# Shaping a minibinder against a RidA family protein

The target is a RidA family protein from Alphaproteobacteria: MISQYRSSTVTVITGVQPRPEEAHNMPYAPAVYVEAPKGFLFLAGCTASPLYHKHPHVPEEHVLPDDIREQTRRALANIKIILDSHNLTWRHVVKLTKYLTDMREMDAMYEVLVEHFGDWTPAGTLVCINNLSAPGARIELDMIAAVPA

The starting binder has 94 residues: GTYGQQIIFYANPENGGEDELVEINVVLTPEKLEEVEEVIEKYAGDEDLLENEEAYQELYAIFEKHLEDVEYEEVIRNALRAIVRVVEMLQAAQ

This is the structural model for those sequences.
């Protein structure tokens, strides 16, 4: 009977909260601790441009919507293609770096992120930068995911 | 964020295939932290709390809503072990 219930490998992802009573005010976790993963998937940064496109860039592939929410959704759609290739979901994402070209668009970005992540809050960084790799791109998302055992 | 510390468990039970990955989501609120601390103190003489059936049942009750649909007892016990480790780390930092 005991051998029938031998411990299997369990991957544990902990949103680290030194002050858990204040966590509901935050759109990111201070850290994420990962125990016993099979590995990690390091995703390339994604913008609203197609996941696959020509290099050197041709302008017609980089005609992006004016709406930051739509740019965010398109970047997340590209990321979903990558996550799906390893049978991962948004809950496997442990670190998210967000690059905006206009910090006034932060709240709109977070609305879209919540639509995808739900109540899960990975560790994160948000910075404002001058430009991204294509004219008109206003957001780039860079993720690390844990692959469970 | 969420009120409390989020913990996500992924388990592939010993007899399950890779496609049978179980995901468990737990939130360790400040109130639940205190409840777990009380169980740890009550059973402080036990080397592995999760092998004491009474301690196991008390810990399970604290997180019942997160665990009630989990099929595999081995996964439940490992989730509770991880929670106890987190609480013990927090206690040691005081």
């Amino acid at each position: 009977m005991i051998s029938q219930y031998r411990s299997s490998t369990v991957t544990v992802i902990t949103g680290v909260q030194p002050r858990p009573e204040e966590a509901h005010n935050m759109p990111y976790a201070p850290a994420v601790y990962v125990e016993a993963p099979k590995g990690f998937l390091f995703l390339a940064g994604c913008t609203a441009s197609p996941l696959y496109h020509k290099h050197p860039h041709v302008p017609e592939e980089h005609v992006l919507p004016d709406d930051i929410r739509e740019q965010t959704r398109r970047a997340l759609a590209n990321i979903k293609i990558i996550l799906d290739s390893h049978n991962l979901t948004w809950r496997h994402v442990v670190k998210l770096t967000k690059y905006l070209t206009d910090m006034r668009e932060m709240d709109a970005m977070y609305e879209v992120l919540v639509e995808h992540f739900g109540d899960w809050t990975p560790a994160g960084t948000l910075v404002c930068i001058n430009n991204l790799s294509a004219p008109g791109a206003r957001i780039e998302l860079d993720m690390i995911a844990a692959v469970p055992a | 964020g969420t009120y409390g510390q989020q913990i996500i468990f992924y388990a592939n039970p010993e007899n399950g295939g890779e496609d049978e990955l179980v995901e468990i989501n737990v939130v360790l609120t400040p109130e639940k932290l205190e409840e777990v601390e009380e169980v740890i103190e009550k059973y402080a003489g036990d080397e592995d709390l999760l092998e004491n059936e009474e301690a196991y049942q008390e810990l399970y009750a604290i997180f019942e809503k997160h665990l009630e649909d989990v099929e595999y007892e081995e996964v439940i016990r490992n989730a509770l072990r991880a929670i106890v480790r987190v609480v013990e780390m927090l206690q040691a930092a005081q």

The binder's first strand pairs with the target strand running from Thr11 to Gly15. Binder Gln6, Ile8 and Tyr10 reach a patch formed by target Arg91, His92, Asp119, Trp120 and Pro148, while the binder's third helix lies against target Val10 and Val12.

Every structure and binding outcome here is computed, not measured. Each mutant is made from the best binder so far, called the parent.

## The paired strand and its neighbours

Would Gln6 to Lys, Phe9 to Ile and Asn25 to Tyr leave binding unaffected? No, predicted binding rises, and this mutant becomes the parent. Binder Tyr25 rests against target Arg91 and hydrogen-bonds to target Asp119, where Asn only bonded to the arginine. Binder Lys6 also meets that aspartate, a suitable partner for its positive charge. These gains may outweigh Ile9's looser fit against target Val10 and Val12, but no substitution is isolated.

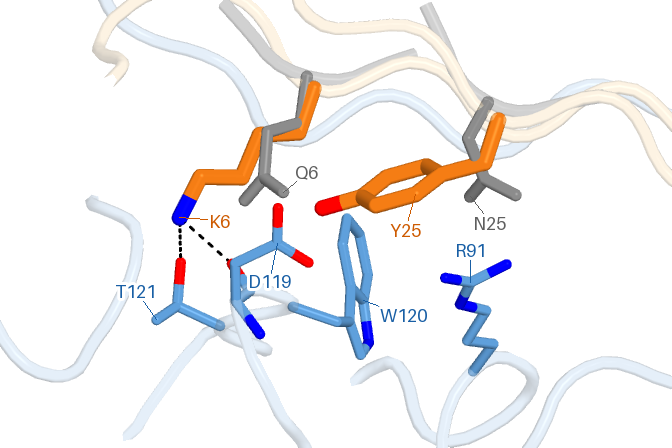
Gln6 to Lys and Asn25 to Tyr, with old side chains gray, new ones orange, and target Arg91, Asp119, Trp120 and Thr121 blue. The close-ups each come from a single predicted structure, whose polar contacts are dashed; the description keeps to bonds found in a majority of the models.

Would a mutant with Ile8 to Ala, Tyr10 to Ala, Asn12 to Ser and Glu14 to Asn be preferred? No, the parent is predicted to bind far better. The mutant cannot be placed reliably. In the parent, Ile8 covers target Arg91 and Trp120, and Tyr10 covers target His92 and Pro148; alanines are probably too short to substitute.

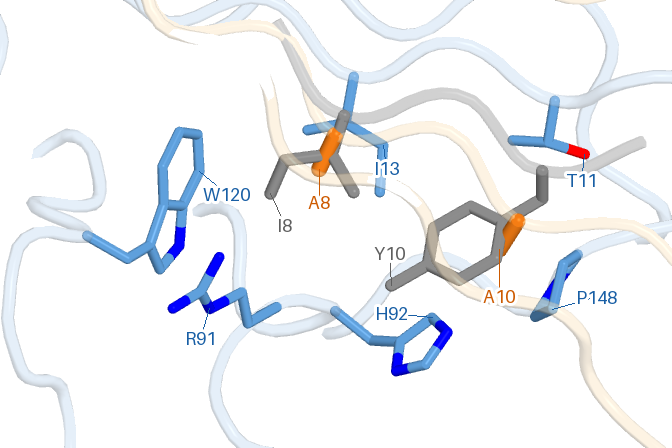
Tyr10 to Ala and Ile8 to Ala, near target Arg91, His92, Trp120 and Pro148.

Do Lys6 to His, Tyr10 to Phe and Ala82 to Trp reduce affinity? Yes, modelled affinity decreases. Binder His6 lacks lysine's hydrogen bonds to target Asp119 and Thr121. The bulky Trp82 gains contacts, but nearby binder Asn78 leaves target Val10. Phe10 keeps the old ring's contacts, making it the least likely cause.

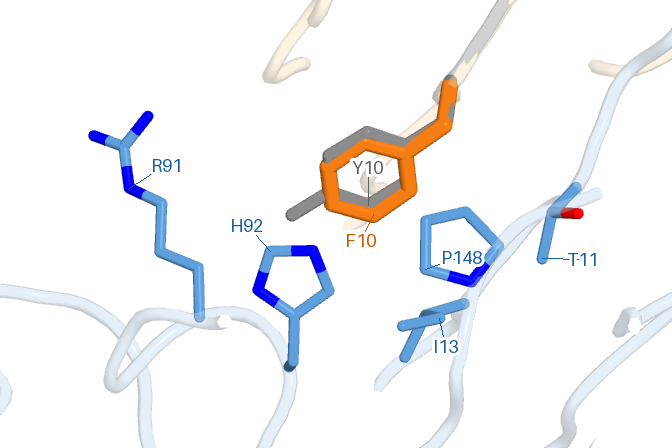
Tyr10 to Phe, beside target Ile13, His92 and Pro148.

## The periphery

Is it true that Lys32 to Met leaves binding unaffected? Yes, the prediction is essentially unchanged, and the parent stays. Neither side chain, on the binder's first helix, makes lasting contact with the target.

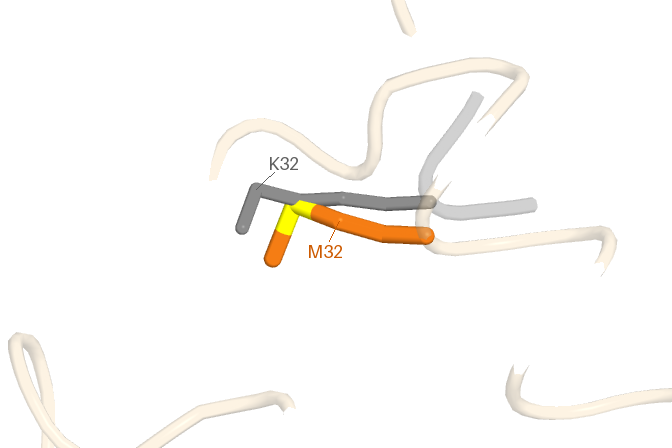
Lys32 to Met, with no target residue near enough to draw.

Would Glu14 to Lys be preferred over the parent? No, neither is predicted to bind better. This loop glutamate lies against target Ser7 and Ser8, whereas lysine only grazes target Arg6 and Ser7. Charge here seems to matter little.

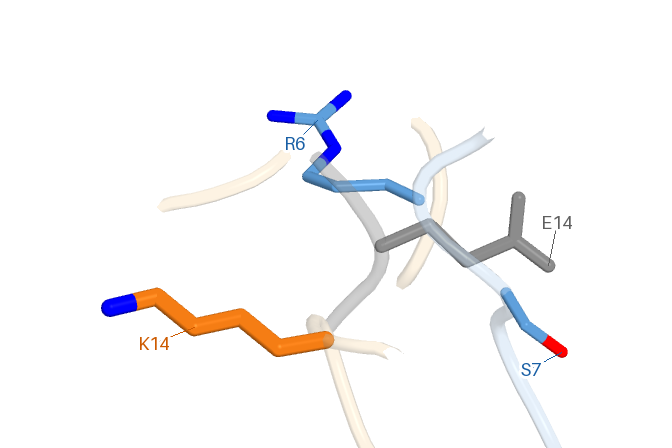
Glu14 to Lys, with the old binder laid onto the new pose, near target Arg6 and Ser7.

## Along the first strand

Do Lys6 to Gln, Ile7 to Tyr and Tyr10 to Val reduce affinity? Yes, predicted affinity falls steeply, and no trustworthy complex emerges. Valine removes the ring that lay on target His92 and Pro148, while tyrosine adds bulk where binder Ile7 only brushed the target strand. Either could contribute, as could losing the lysine.

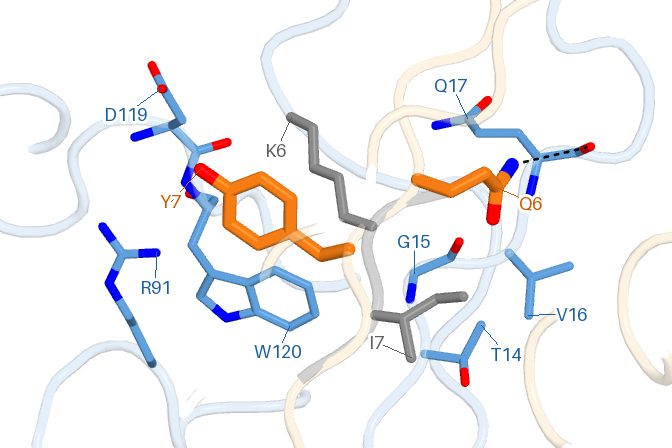
Lys6 to Gln and Ile7 to Tyr, near target Thr14, Gly15, Asp119 and Trp120.

Would Gln5 to Ile, Ile7 to Phe, Asn12 to Asp and Ala61 to Lys leave binding as it is? No, computed binding drops sharply. With no dependable structure, contacts cannot explain why. Like the previous mutant, this one has an aromatic ring at binder position 7, which suggests crowding without establishing it.

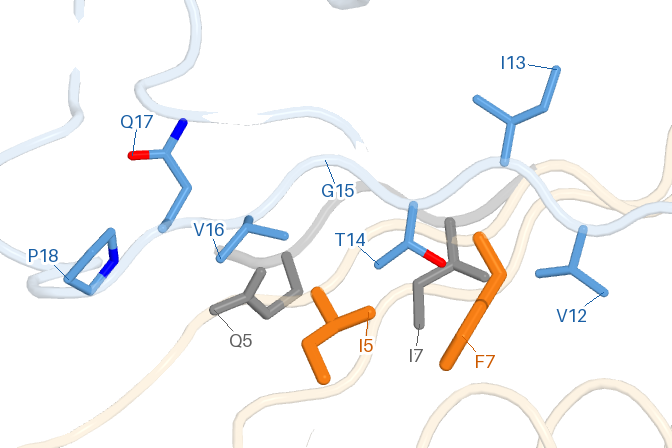
Gln5 to Ile and Ile7 to Phe, along target Val12 through Pro18.

Would Tyr3 to Lys, Tyr10 to Phe, Glu14 to Asp and Val86 to Ala engage the target better? No, the two designs are predicted to bind about equally, so the parent stays. Binder Phe10 again sits on target Ile13, His92 and Pro148, suggesting that the ring matters more than tyrosine's hydroxyl. The other new side chains touch little or nothing.

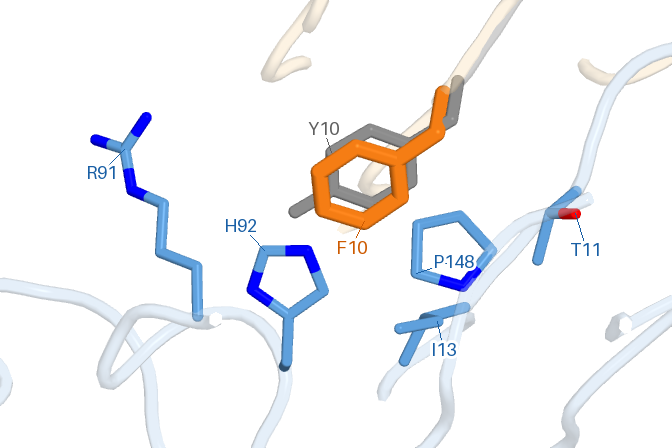
Tyr10 to Phe, with target Thr11, Ile13, His92 and Pro148.

Does Gln5 to Pro reduce affinity? No, predicted affinity increases, giving a new parent. Proline still touches target Gln17 but gives up a hydrogen bond to its backbone. Farther along, binder Asn15 gains hydrogen bonds to target Arg6. Proline restricts the backbone and may help settle the start of the strand, though that is an inference.

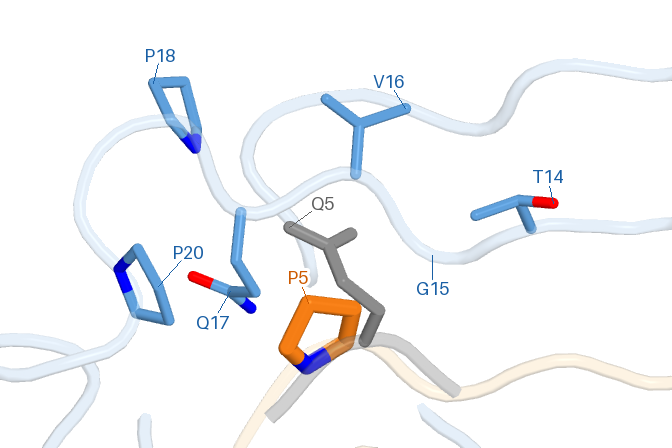
Gln5 to Pro, near target Val16, Gln17 and Pro18.

Is binding unaffected by Pro5 to Asn, Lys6 to Ile, Glu14 to Lys and Val39 to Ile? No, modelled binding rises, and all four are carried forward. Binder Asn5 stays on target Gln17, so proline is not required. Ile6 keeps the strand pairing and the contact with target Trp120 but loses lysine's side-chain hydrogen bonds. Lys14 and Ile39 offer little contact. Elsewhere, binder Tyr25 bonds to the backbone of target Trp120, and binder Pro30 meets target Pro20. These mixed changes do not clearly explain the gain.

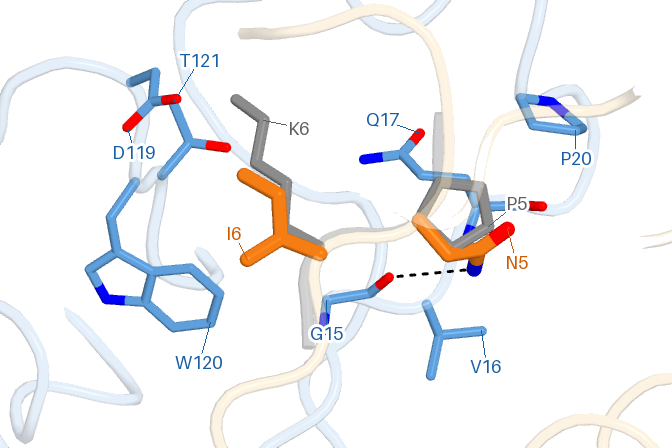
Lys6 to Ile and Pro5 to Asn, near target Gln17, Asp119, Trp120 and Thr121.

## The third helix and the face of the sheet

Would Asn78 to Asp be preferred? No, neither version is expected to bind better, and the parent is kept. Aspartate stays against target Val10 and adds a hydrogen bond to target Ser8. A surface hydrogen bond often gains little, since it replaces one with water.

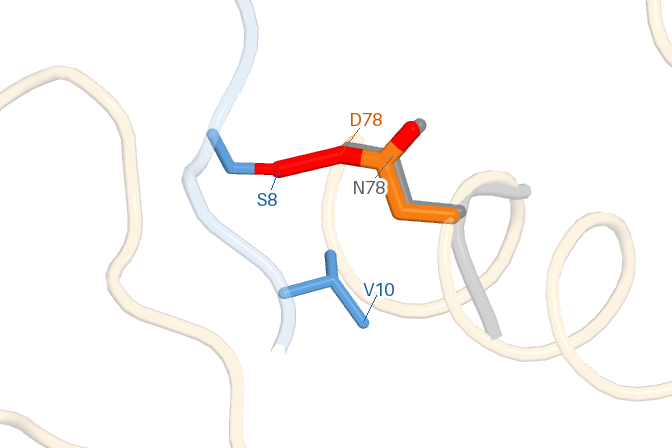
Asn78 to Asp, beside target Ser8 and Val10.

Do Ile8 to Leu, Ala11 to Lys, Lys14 to Met and Tyr25 to Phe reduce affinity? Yes, computed affinity decreases greatly. Binder Leu8 keeps isoleucine's partners and Lys11 reaches target Val10, while Phe25 loses the hydrogen bond to target Trp120. That missing hydroxyl, or leucine's weaker preference for strands, may contribute, but the contacts hardly account for so large a loss.

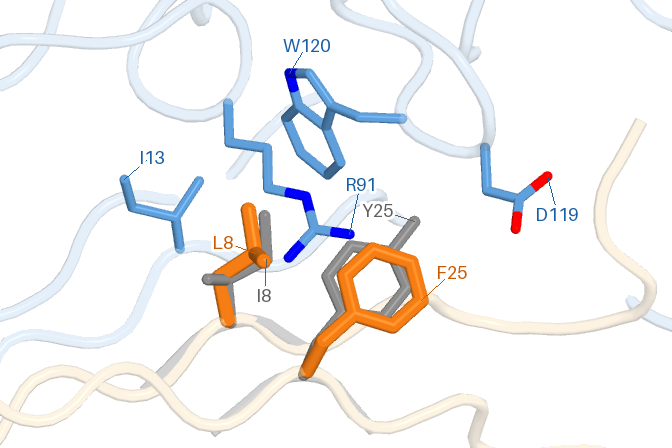
Ile8 to Leu and Tyr25 to Phe, with target Ile13, Arg91, Asp119 and Trp120.

Would Thr2 to Glu, Ile6 to Lys, Asn12 to Arg and Asn78 to Asp leave binding unaffected? No, predicted binding rises, and this mutant becomes the parent. Binder Lys6 recovers its hydrogen bond to the backbone of target Asp119. Arg12 trades backbone pairing with target Thr9 for packing and a hydrogen bond at target Ala149, despite the like charge of target Lys38 nearby. Glu2 lets go of target His24. Asp78 alone made no clear difference, so the gain probably involves the others.

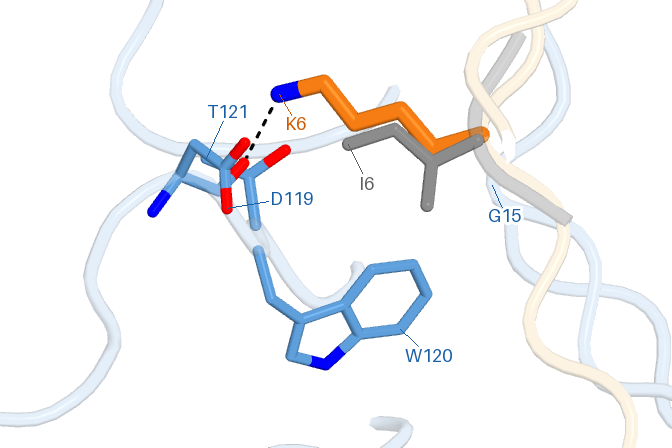
Ile6 to Lys, near target Gly15, Asp119, Trp120 and Thr121.

Would a mutant with Tyr3 to Met, Ile8 to Tyr, Tyr10 to Thr and Asp78 to Tyr be preferred? No, the parent is predicted to bind far better. Strand pairing survives, but binder Thr10 no longer reaches target Ile13 or His92, and Tyr8 shifts toward those residues and away from target Trp120. Binder Glu23 also loses its salt bridge to target Arg91. Backbone pairing seems insufficient without fitting side chains.

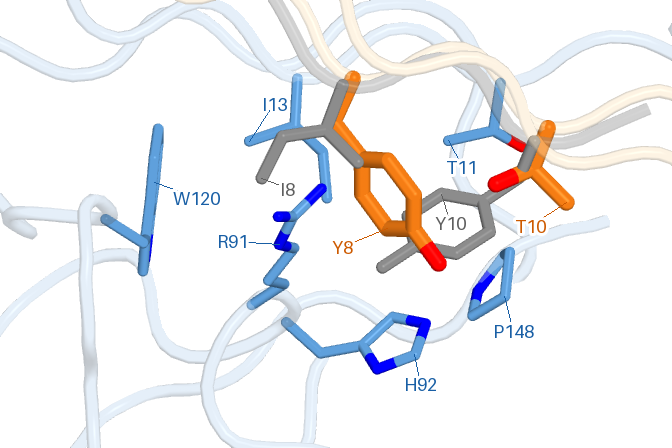
Tyr10 to Thr and Ile8 to Tyr, near target Ile13, Arg91, His92 and Trp120.

Do Asn5 to Gln, Tyr10 to Gln and Glu23 to Thr reduce affinity? Yes, modelled affinity falls a long way. Binder Gln10 hydrogen-bonds to target His92 but leaves target Ile13, and Thr23 cannot form the salt bridge to target Arg91. Earlier parents carried Gln5, so the lost ring and lost charge are the likelier causes.

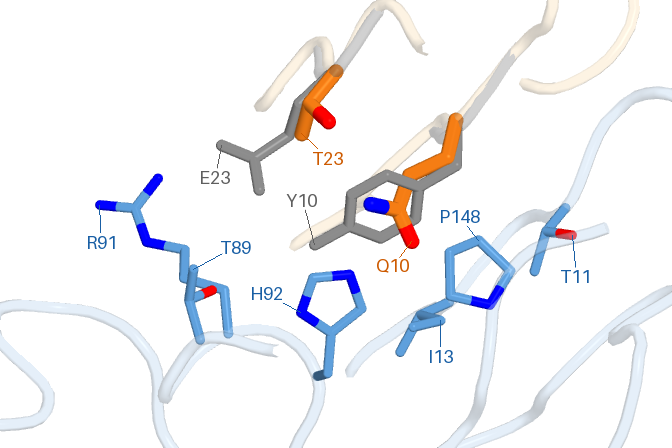
Tyr10 to Gln and Glu23 to Thr, near target Ile13, Arg91, His92 and Pro148.

## The whole interface

The best design is the parent that gained Glu2, Lys6, Arg12 and Asp78 together. It also inherits Asn5, Ile9, Lys14, Tyr25 and Ile39, and is predicted to bind far better than the start.

Its sequence is: GEYGNKIIIYARPKNGGEDELVEIYVVLTPEKLEEVEEIIEKYAGDEDLLENEEAYQELYAIFEKHLEDVEYEEVIRDALRAIVRVVEMLQAAQ

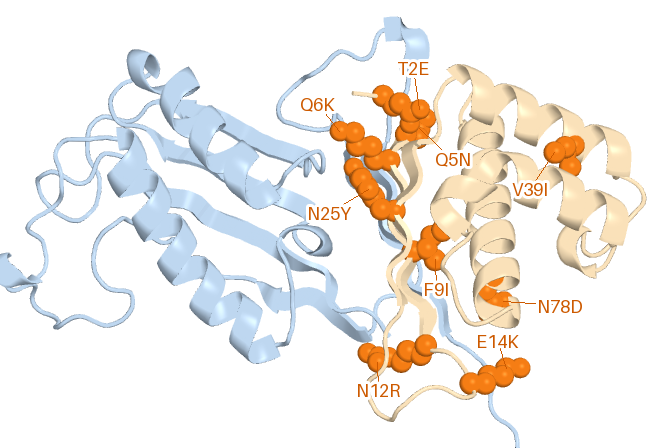
The final complex, with the target pale blue, the binder pale orange and side chains that differ from the start as orange spheres.

What does this target want? The predictions favor a binder strand paired with target Thr11, Ile13 and Gly15. On it, they favor Ile8 against target Arg91 and Trp120, and an aromatic ring, Tyr or Phe, at position 10 over target His92 and Pro148. Binder position 6 lies on target Trp120, where Lys adds hydrogen bonding, though Ile also appears in an improved mutant. On the binder's second strand, they favor acidic Glu23 facing target Arg91, and Tyr25 with its hydroxyl near target Asp119. Binder positions 5, 14, 32 and 78 allow some variety.

The predictions argue against a nonaromatic residue at binder position 10, replacing Ile8, an aromatic ring at position 7, and removing Glu23's charge or Tyr25's hydroxyl. Each of these came with other substitutions, so each warning is an inference, best supported at position 10.